Review of a minibinder against an HNH endonuclease

The target is an HNH endonuclease from Hyphomicrobiales, or possibly one domain of it: MPKLRRLRDDAYNRQDGHCWYCGRLMSPADGIDSSRCTAEHLLPQCEGGKDKRDNVVAACWLCNSRRHRRKVPLSPEAYYIHVRALIAEGRWHVRCWMPDRILS

The binder starts as: QFTPKQLDILEEGYFEVKEIFKSGGSSSLLDFMKKKGMSDAEIKEILKIVEKKFDESGDDDADIEEVIDKMTPEEQKKLKKLLVVLYEYRKANQ

Here is the predicted structure of the unmutated complex.
Amino acid sequence: MPKLRRLRDDAYNRQDGHCWYCGRLMSPADGIDSSRCTAEHLLPQCEGGKDKRDNVVAACWLCNSRRHRRKVPLSPEAYYIHVRALIAEGRWHVRCWMPDRILS
Amino acid sequence: QFTPKQLDILEEGYFEVKEIFKSGGSSSLLDFMKKKGMSDAEIKEILKIVEKKFDESGDDDADIEEVIDKMTPEEQKKLKKLLVVLYEYRKANQ
């Protein structure tokens, strides 16, 4: 998916490496942790969302996965507000992986 | 207790296995789990336990760690069996 990877990486750079939803710093897309960068379709592909700059942002795997498995769907705007509210309440559990070469 | 890496493996793997059973399809992951001695009945039991705890939370945003915290030690032991197989699958497919 060269176009989608480029859109993801472009969004990652525009966002200074921070997740669109939770705002925390993401690890590289080729990692295996929940903070890894993913391509997030604001309008899901199954609902007609396109691989376009205005529909693709960078979100951590955790936020992306959790949004798209909700039983009660939320729009991207509502989900953003919801996640930030949970963070303020201390209820958004983010698992941080720190590779050895980053830790001294 | 479960490390952050183990929680990631469980959260990603649980939903993947759930989707396989929901679709009624076959997959290399399911074949691997059976090869490692997990019957369909055993897997479905674990999925049902986790699903029940998620449903009881009433919270679409519940973290799998919060779900695990509501499990009995015996339920966690069954979940850890699933974790071991999911971890071995990831290692075999690196």

All structures and effects on binding described here are computed predictions, not measurements.

Design 1 makes the binder mutations p.Leu7Phe, p.Asp60Lys and p.Ile64Val. Leu7 in helix 1 rests against target Arg95, which Ile64 only grazes. Asp60, in a loop, forms a salt bridge with target Arg70 and hydrogen bonds to the backbone of target Lys71 and Val72. The design ranks worse than the start, which remains the parent sequence, the best so far and the basis for comparison. No reliable pose emerges, but a lysine facing two basic residues is a plausible cause.

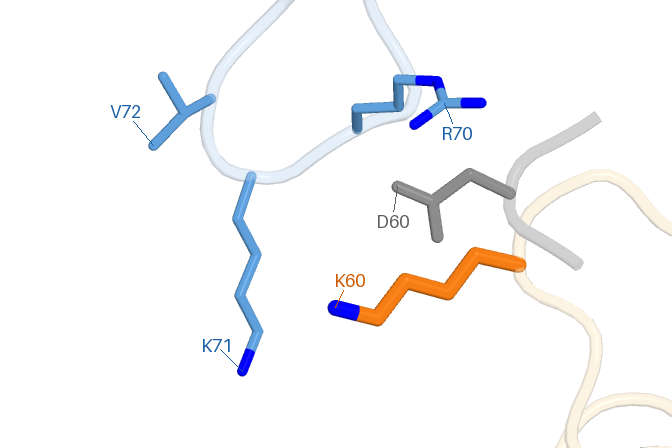
Binder p.Asp60Lys is shown with the old side chain gray, the new one orange, and target Arg70, Lys71 and Val72 blue. The close-ups each come from a single predicted structure, whose polar contacts are dashed; the text counts only contacts that most of the models share.

Design 2 combines p.Asp55Tyr and p.Asp61Ser. Asp55 in helix 3 pairs with target Lys71, while loop residue Asp61 pairs with target Arg70, hydrogen bonds to target His82 and touches target Leu86. It ranks lower and cannot be placed with confidence. Removing acids from a basic surface probably hurts, though neither mutation is isolated.

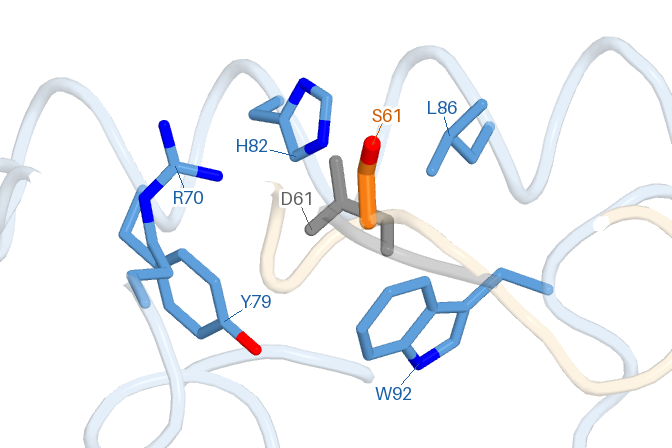
Binder p.Asp61Ser is shown with target Arg70, His82 and Leu86.

Design 3 carries only p.Asp61Asn, altering the same partner of target Arg70 and His82. It ranks worse, with an uncertain pose. Asparagine has nearly the shape of aspartate, so the negative charge is probably what matters here.

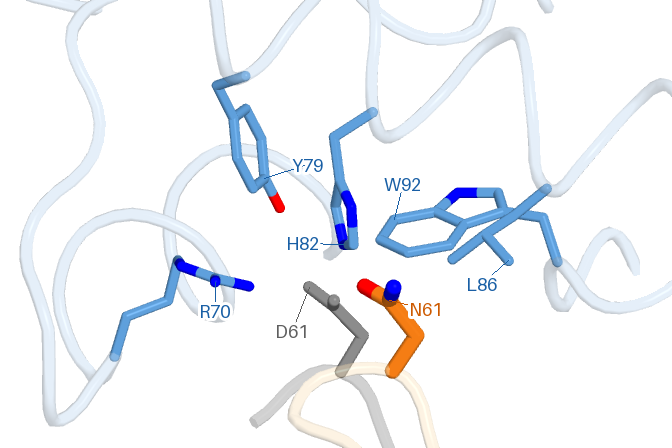
Binder p.Asp61Asn appears beside target Arg70, His82 and Leu86.

Design 4 introduces p.Leu7Ile, p.Asp60Glu and p.Glu66Ala. Leu7 lies on target Arg95, Asp60 engages target Arg70 through Val72, and Glu66 in helix 4 brushes target Arg91. The combination ranks lower and gives no dependable contacts. Glutamate keeps the charge but may be too long for the backbone hydrogen bonds, although the other mutations could contribute.

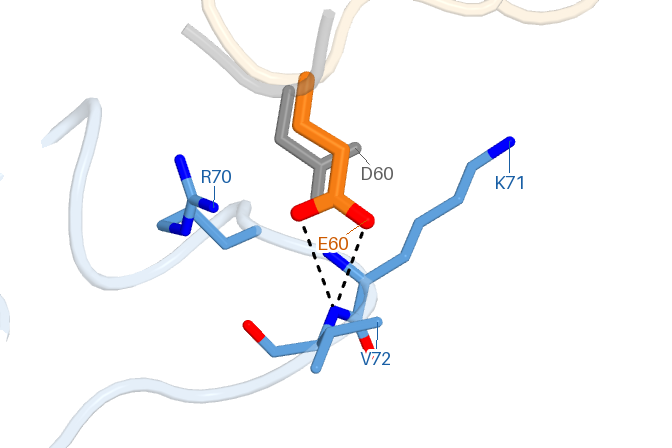
Binder p.Asp60Glu is drawn with target Arg70, Lys71 and Val72.

Design 5 makes p.Glu16Gln in helix 1 and p.Lys77Ala in helix 5, where neither old residue touches the target consistently. It ranks better and becomes the parent sequence. Gln16 now lies against target Trp61, while Ala77 makes no lasting contact. A neutral amide may suit the aromatic ring better than a carboxylate, but the two mutations are not tested apart.

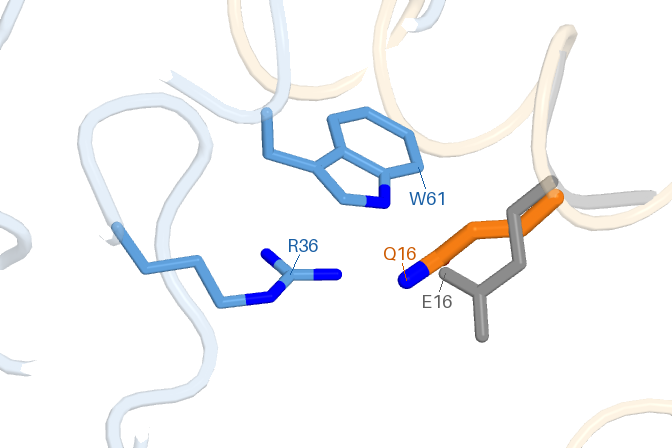
Binder p.Glu16Gln is shown with target Arg36 and Trp61, the old binder overlaid on the new pose.

Design 6 pairs p.Asp60Glu with p.Glu65His. Asp60 holds target Arg70 through Val72, and Glu65 in helix 4 just reaches target Arg95. This design ranks far worse, with no trustworthy pose. Every replacement of Asp60 has accompanied a loss, suggesting that both length and charge matter, though removing an acid near target Arg95 may add to the cost.

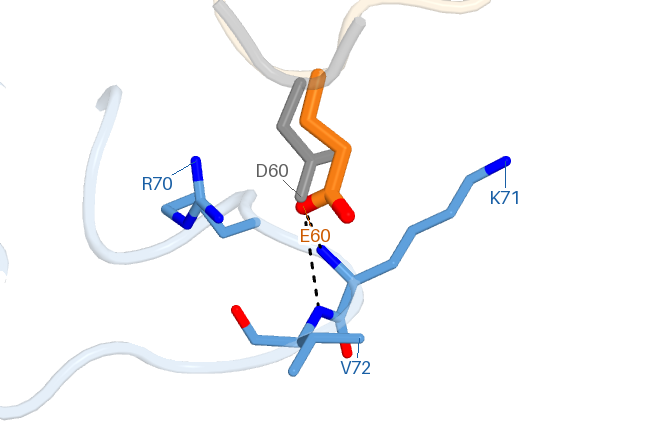
Binder p.Asp60Glu appears with target Arg70, Lys71 and Val72.

Design 7 makes p.Phe54Tyr in helix 3, where phenylalanine has no persistent target contact. The mutation is predicted to stabilize the complex and is carried forward. Tyr54 rests on target Arg69, while binder Asp8 gains contact with target Cys96 and binder Arg90 with target Ile32. The added hydroxyl may make the ring a better neighbour for arginine.

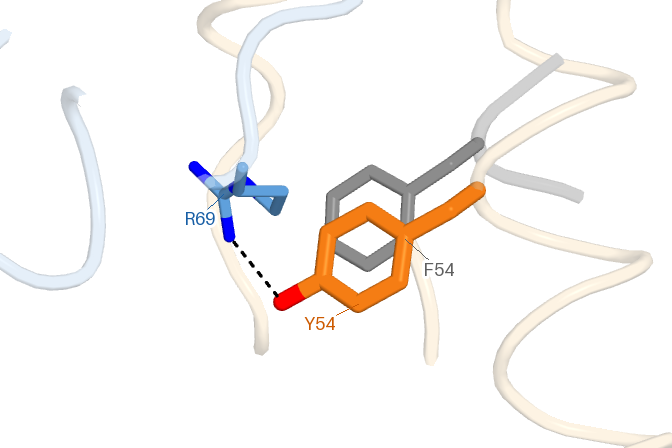
Binder p.Phe54Tyr is shown beside target Arg69.

Design 8 alters helix 1 with p.Pro4Ile, p.Lys5Gln and p.Glu12Asp. Pro4 touches target Arg95, and Lys5 has no regular partner. Glu12 meets the target at Asp33 and Trp61, hydrogen bonds to its Ser34 backbone and pairs with its Arg36. The design ranks below the parent sequence. Ile4 keeps proline's contact and Gln5 stays free. Asp12 retains target Arg36 and Trp61 but loses the other two partners, and binder Asp8, Phe15 and Tyr54 each lose a contact. The shorter acid may shift the helix to preserve its salt bridge, though the other mutations could be responsible.

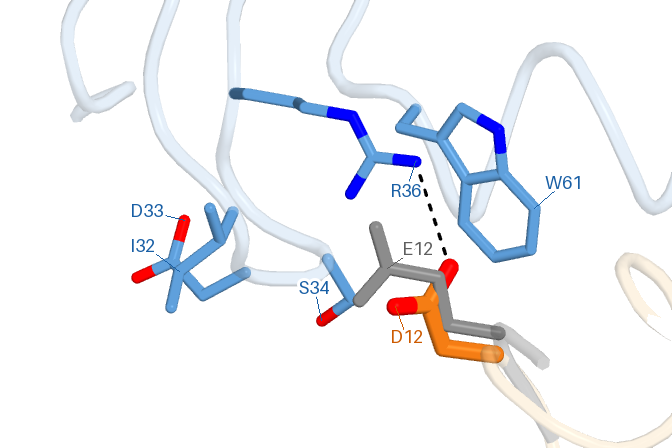
Binder p.Glu12Asp is drawn with target Asp33, Ser34, Arg36 and Trp61.

Design 9 combines p.Lys5Gln with p.Asp8Asn. Lys5 is unengaged, whereas Asp8 hydrogen bonds to target Ser34 and lies against target Arg95 and Cys96. It ranks far lower. Asn8 only skims target Ser34 and Arg95, Gln5 grazes target Asp100, and binder residues 11, 12 and 16 lose packing contacts. Losing the charge near target Arg95 probably loosens helix 1, though a role for Gln5 cannot be excluded.

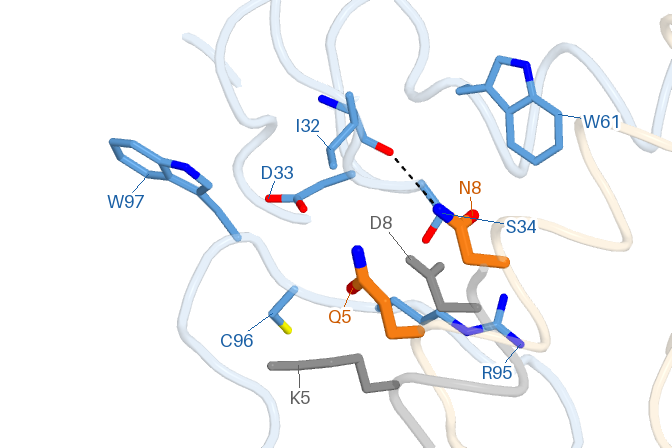
Binder p.Asp8Asn and p.Lys5Gln are shown with target Ser34, Arg95, Cys96 and Trp97.

Design 10 makes p.Asp8Thr and the reversion p.Gln16Glu. Asp8 contacts target Ser34, Arg95 and Cys96, and Gln16 contacts target Trp61. Together the mutations are predicted to destabilize the complex greatly, leaving the pose unresolved. This fits a preference for an acid at binder position 8 and a neutral residue at 16, without separating the two.

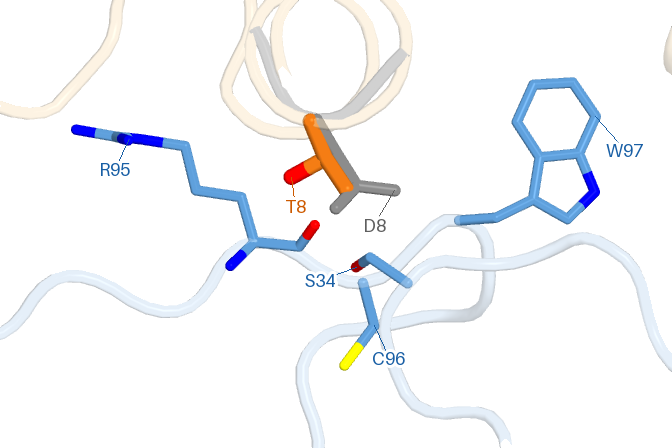
Binder p.Asp8Thr is overlaid on the earlier design's pose, near target Ser34, Arg95 and Cys96.

Design 11 carries p.Ala62Gln, at a loop residue in marginal contact with target Arg69. It ranks worse. Gln62 touches that arginine just as lightly, so the contacts do not explain the result.

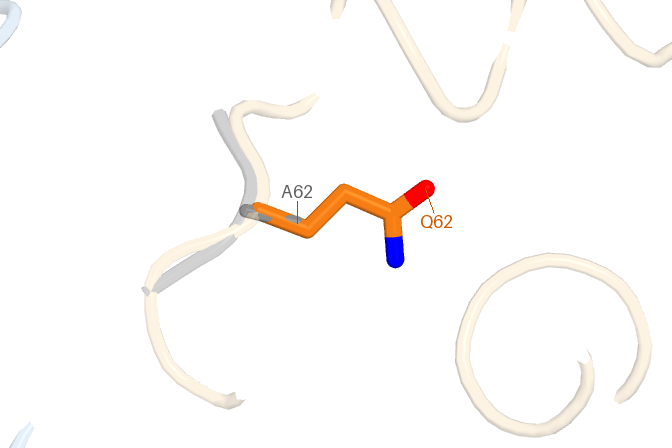
Binder p.Ala62Gln is shown with no target residue close enough to draw.

Design 12 brings together p.Glu12Thr, p.Tyr89Leu and p.Asn93His. Glu12 contacts target Asp33, Ser34, Arg36 and Trp61. In helix 5, Tyr89 has no stable partner and Asn93 brushes target Ile32. The design ranks about level with the parent sequence and is not kept. Thr12 lies against target Asp33, Ser34 and Trp61, His93 meets target Ile32, and Leu89 stays unengaged. The salt bridge to target Arg36 seems dispensable, although gains elsewhere, including a bridge from binder Glu11 to target Arg95, may offset its loss.

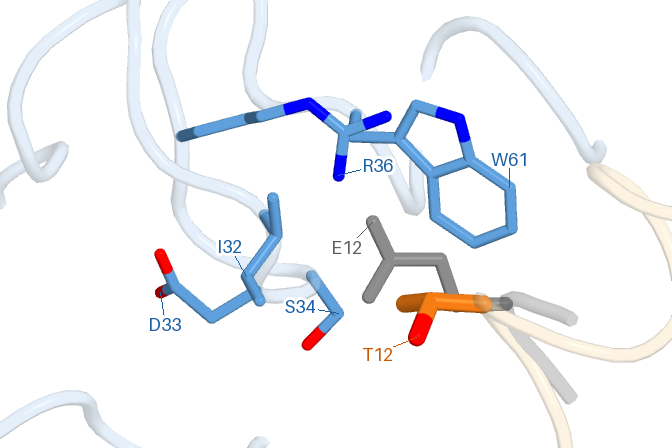
Binder p.Glu12Thr appears with target Asp33, Ser34, Arg36 and Trp61.

Design 13 combines p.Glu12Thr, p.Phe15Leu and p.Leu29His. Glu12 has the same partners as before, Phe15 in helix 1 lies across target Trp61, Ser65 and Arg69, and Leu29 in helix 2 has no lasting contact. It ranks higher, and all three mutations enter the parent sequence. Thr12 touches only target Trp61, Leu15 keeps phenylalanine's partners, His29 remains free, and binder Arg90 gains a salt bridge to target Asp33. Smaller side chains at 12 and 15 may seat the helix better, but no single mutation can take the credit.

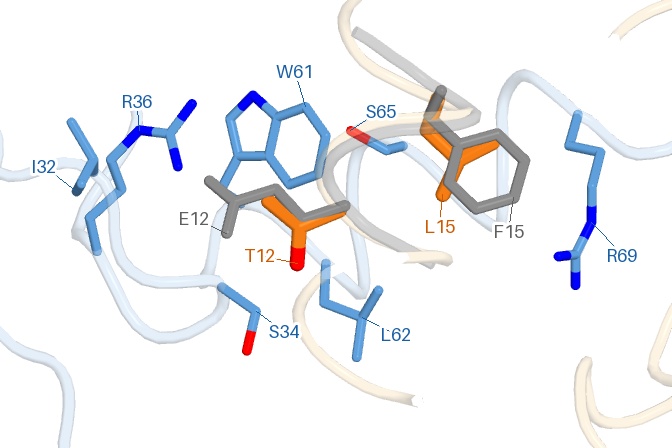
Binder p.Phe15Leu and p.Glu12Thr are drawn with target Arg36, Trp61, Ser65 and Arg69.

Design 14 applies p.Leu15Asn to the leucine covering target Trp61, Ser65 and Arg69. The mutation is predicted to destabilize the complex. Asn15 reaches only the tryptophan, and the binder's Arg90 salt bridge disappears, although its Asp8 and Asp61 gain contacts. A polar amide probably fills this site less well than leucine or phenylalanine.

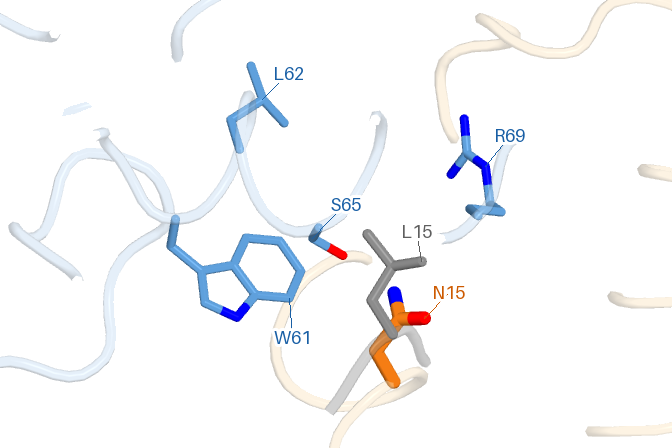
Binder p.Leu15Asn is shown with target Trp61, Leu62, Ser65 and Arg69.

Design 15 makes p.Lys18Arg and p.Asn93His. Lys18 in helix 1 grazes target Arg69, and Asn93 now has no consistent contact. The pair ranks better and is retained. Arg18 and binder Tyr14 both settle against target Arg69, His93 brushes target Ile32, and binder Arg90 loses its salt bridge. Flat guanidinium groups can stack despite their like charges, which may favor Arg18, but its effect is not isolated.

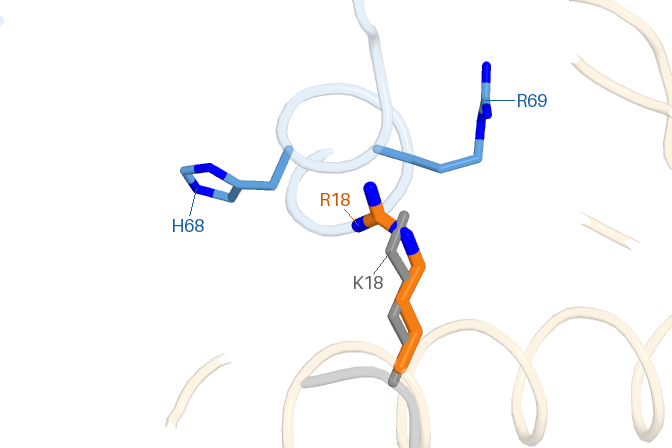
Binder p.Lys18Arg appears beside target His68 and Arg69.

Design 16 tests p.Tyr89Leu alone, at a helix 5 residue without a regular target partner. The ranking is essentially unchanged, and the parent sequence stays. Leu89 is also unengaged, which probably explains the tolerance, although binder Pro4 and Glu11 each lose a packing contact.

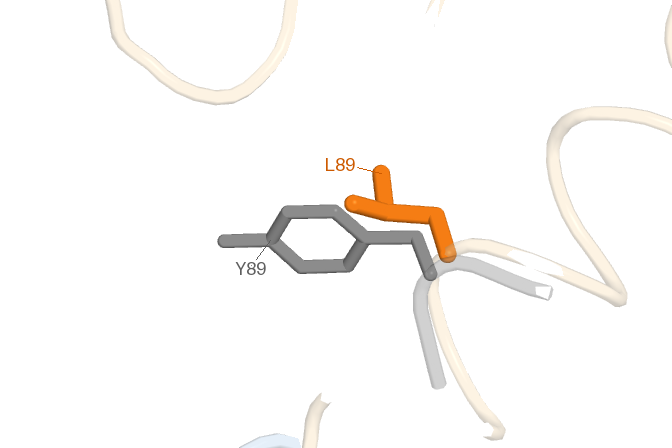
Binder p.Tyr89Leu is shown with no target residue within drawing range.

Design 15 is the best overall, ranking far above the start with a confidently predicted interface. It carries p.Glu12Thr, p.Phe15Leu, p.Glu16Gln, p.Lys18Arg, p.Leu29His, p.Phe54Tyr, p.Lys77Ala and p.Asn93His.

Its sequence is: QFTPKQLDILETGYLQVREIFKSGGSSSHLDFMKKKGMSDAEIKEILKIVEKKYDESGDDDADIEEVIDKMTPEEQAKLKKLLVVLYEYRKAHQ

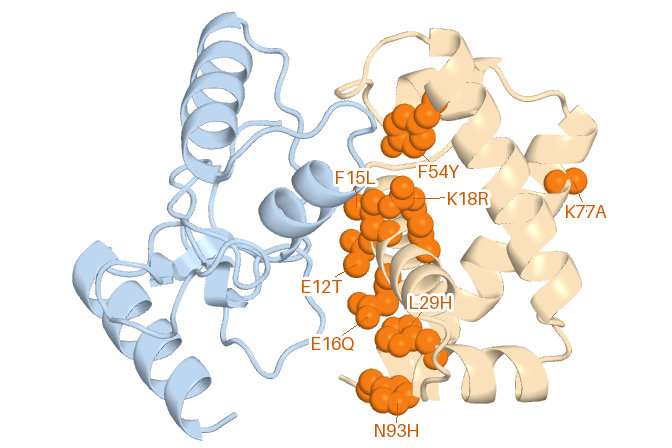
The final complex shows the target pale blue, the binder pale orange, and side chains that differ from the start as orange spheres.

The predictions favor a binder that meets this target's basic surface with acids. Binder Asp60 engages target Arg70 and the adjoining backbone, Asp61 links target Arg70 and His82, and Asp8 sits by target Ser34 and Arg95. The evidence is cleanest for Asp61, the only one of these mutated alone. Binder Asp55, Asp59, Asp63, Glu65 and Glu11 supply further modelled salt bridges.

Around target Trp61, the predictions favor uncharged binder residues: Thr12, a hydrophobic Leu15, and Gln16, which also hydrogen bonds to target Arg36 in the best design. Against target Arg69 they favor the flat groups of binder Tyr14, Arg18 and Tyr54. Binder position 89 accepts tyrosine or leucine. The binder changes to avoid, on these predictions, are neutralizing Asp8 or Asp61, lengthening Asp60 or reversing its charge, and placing asparagine at 15, glutamine at 62 or possibly aspartate at 12.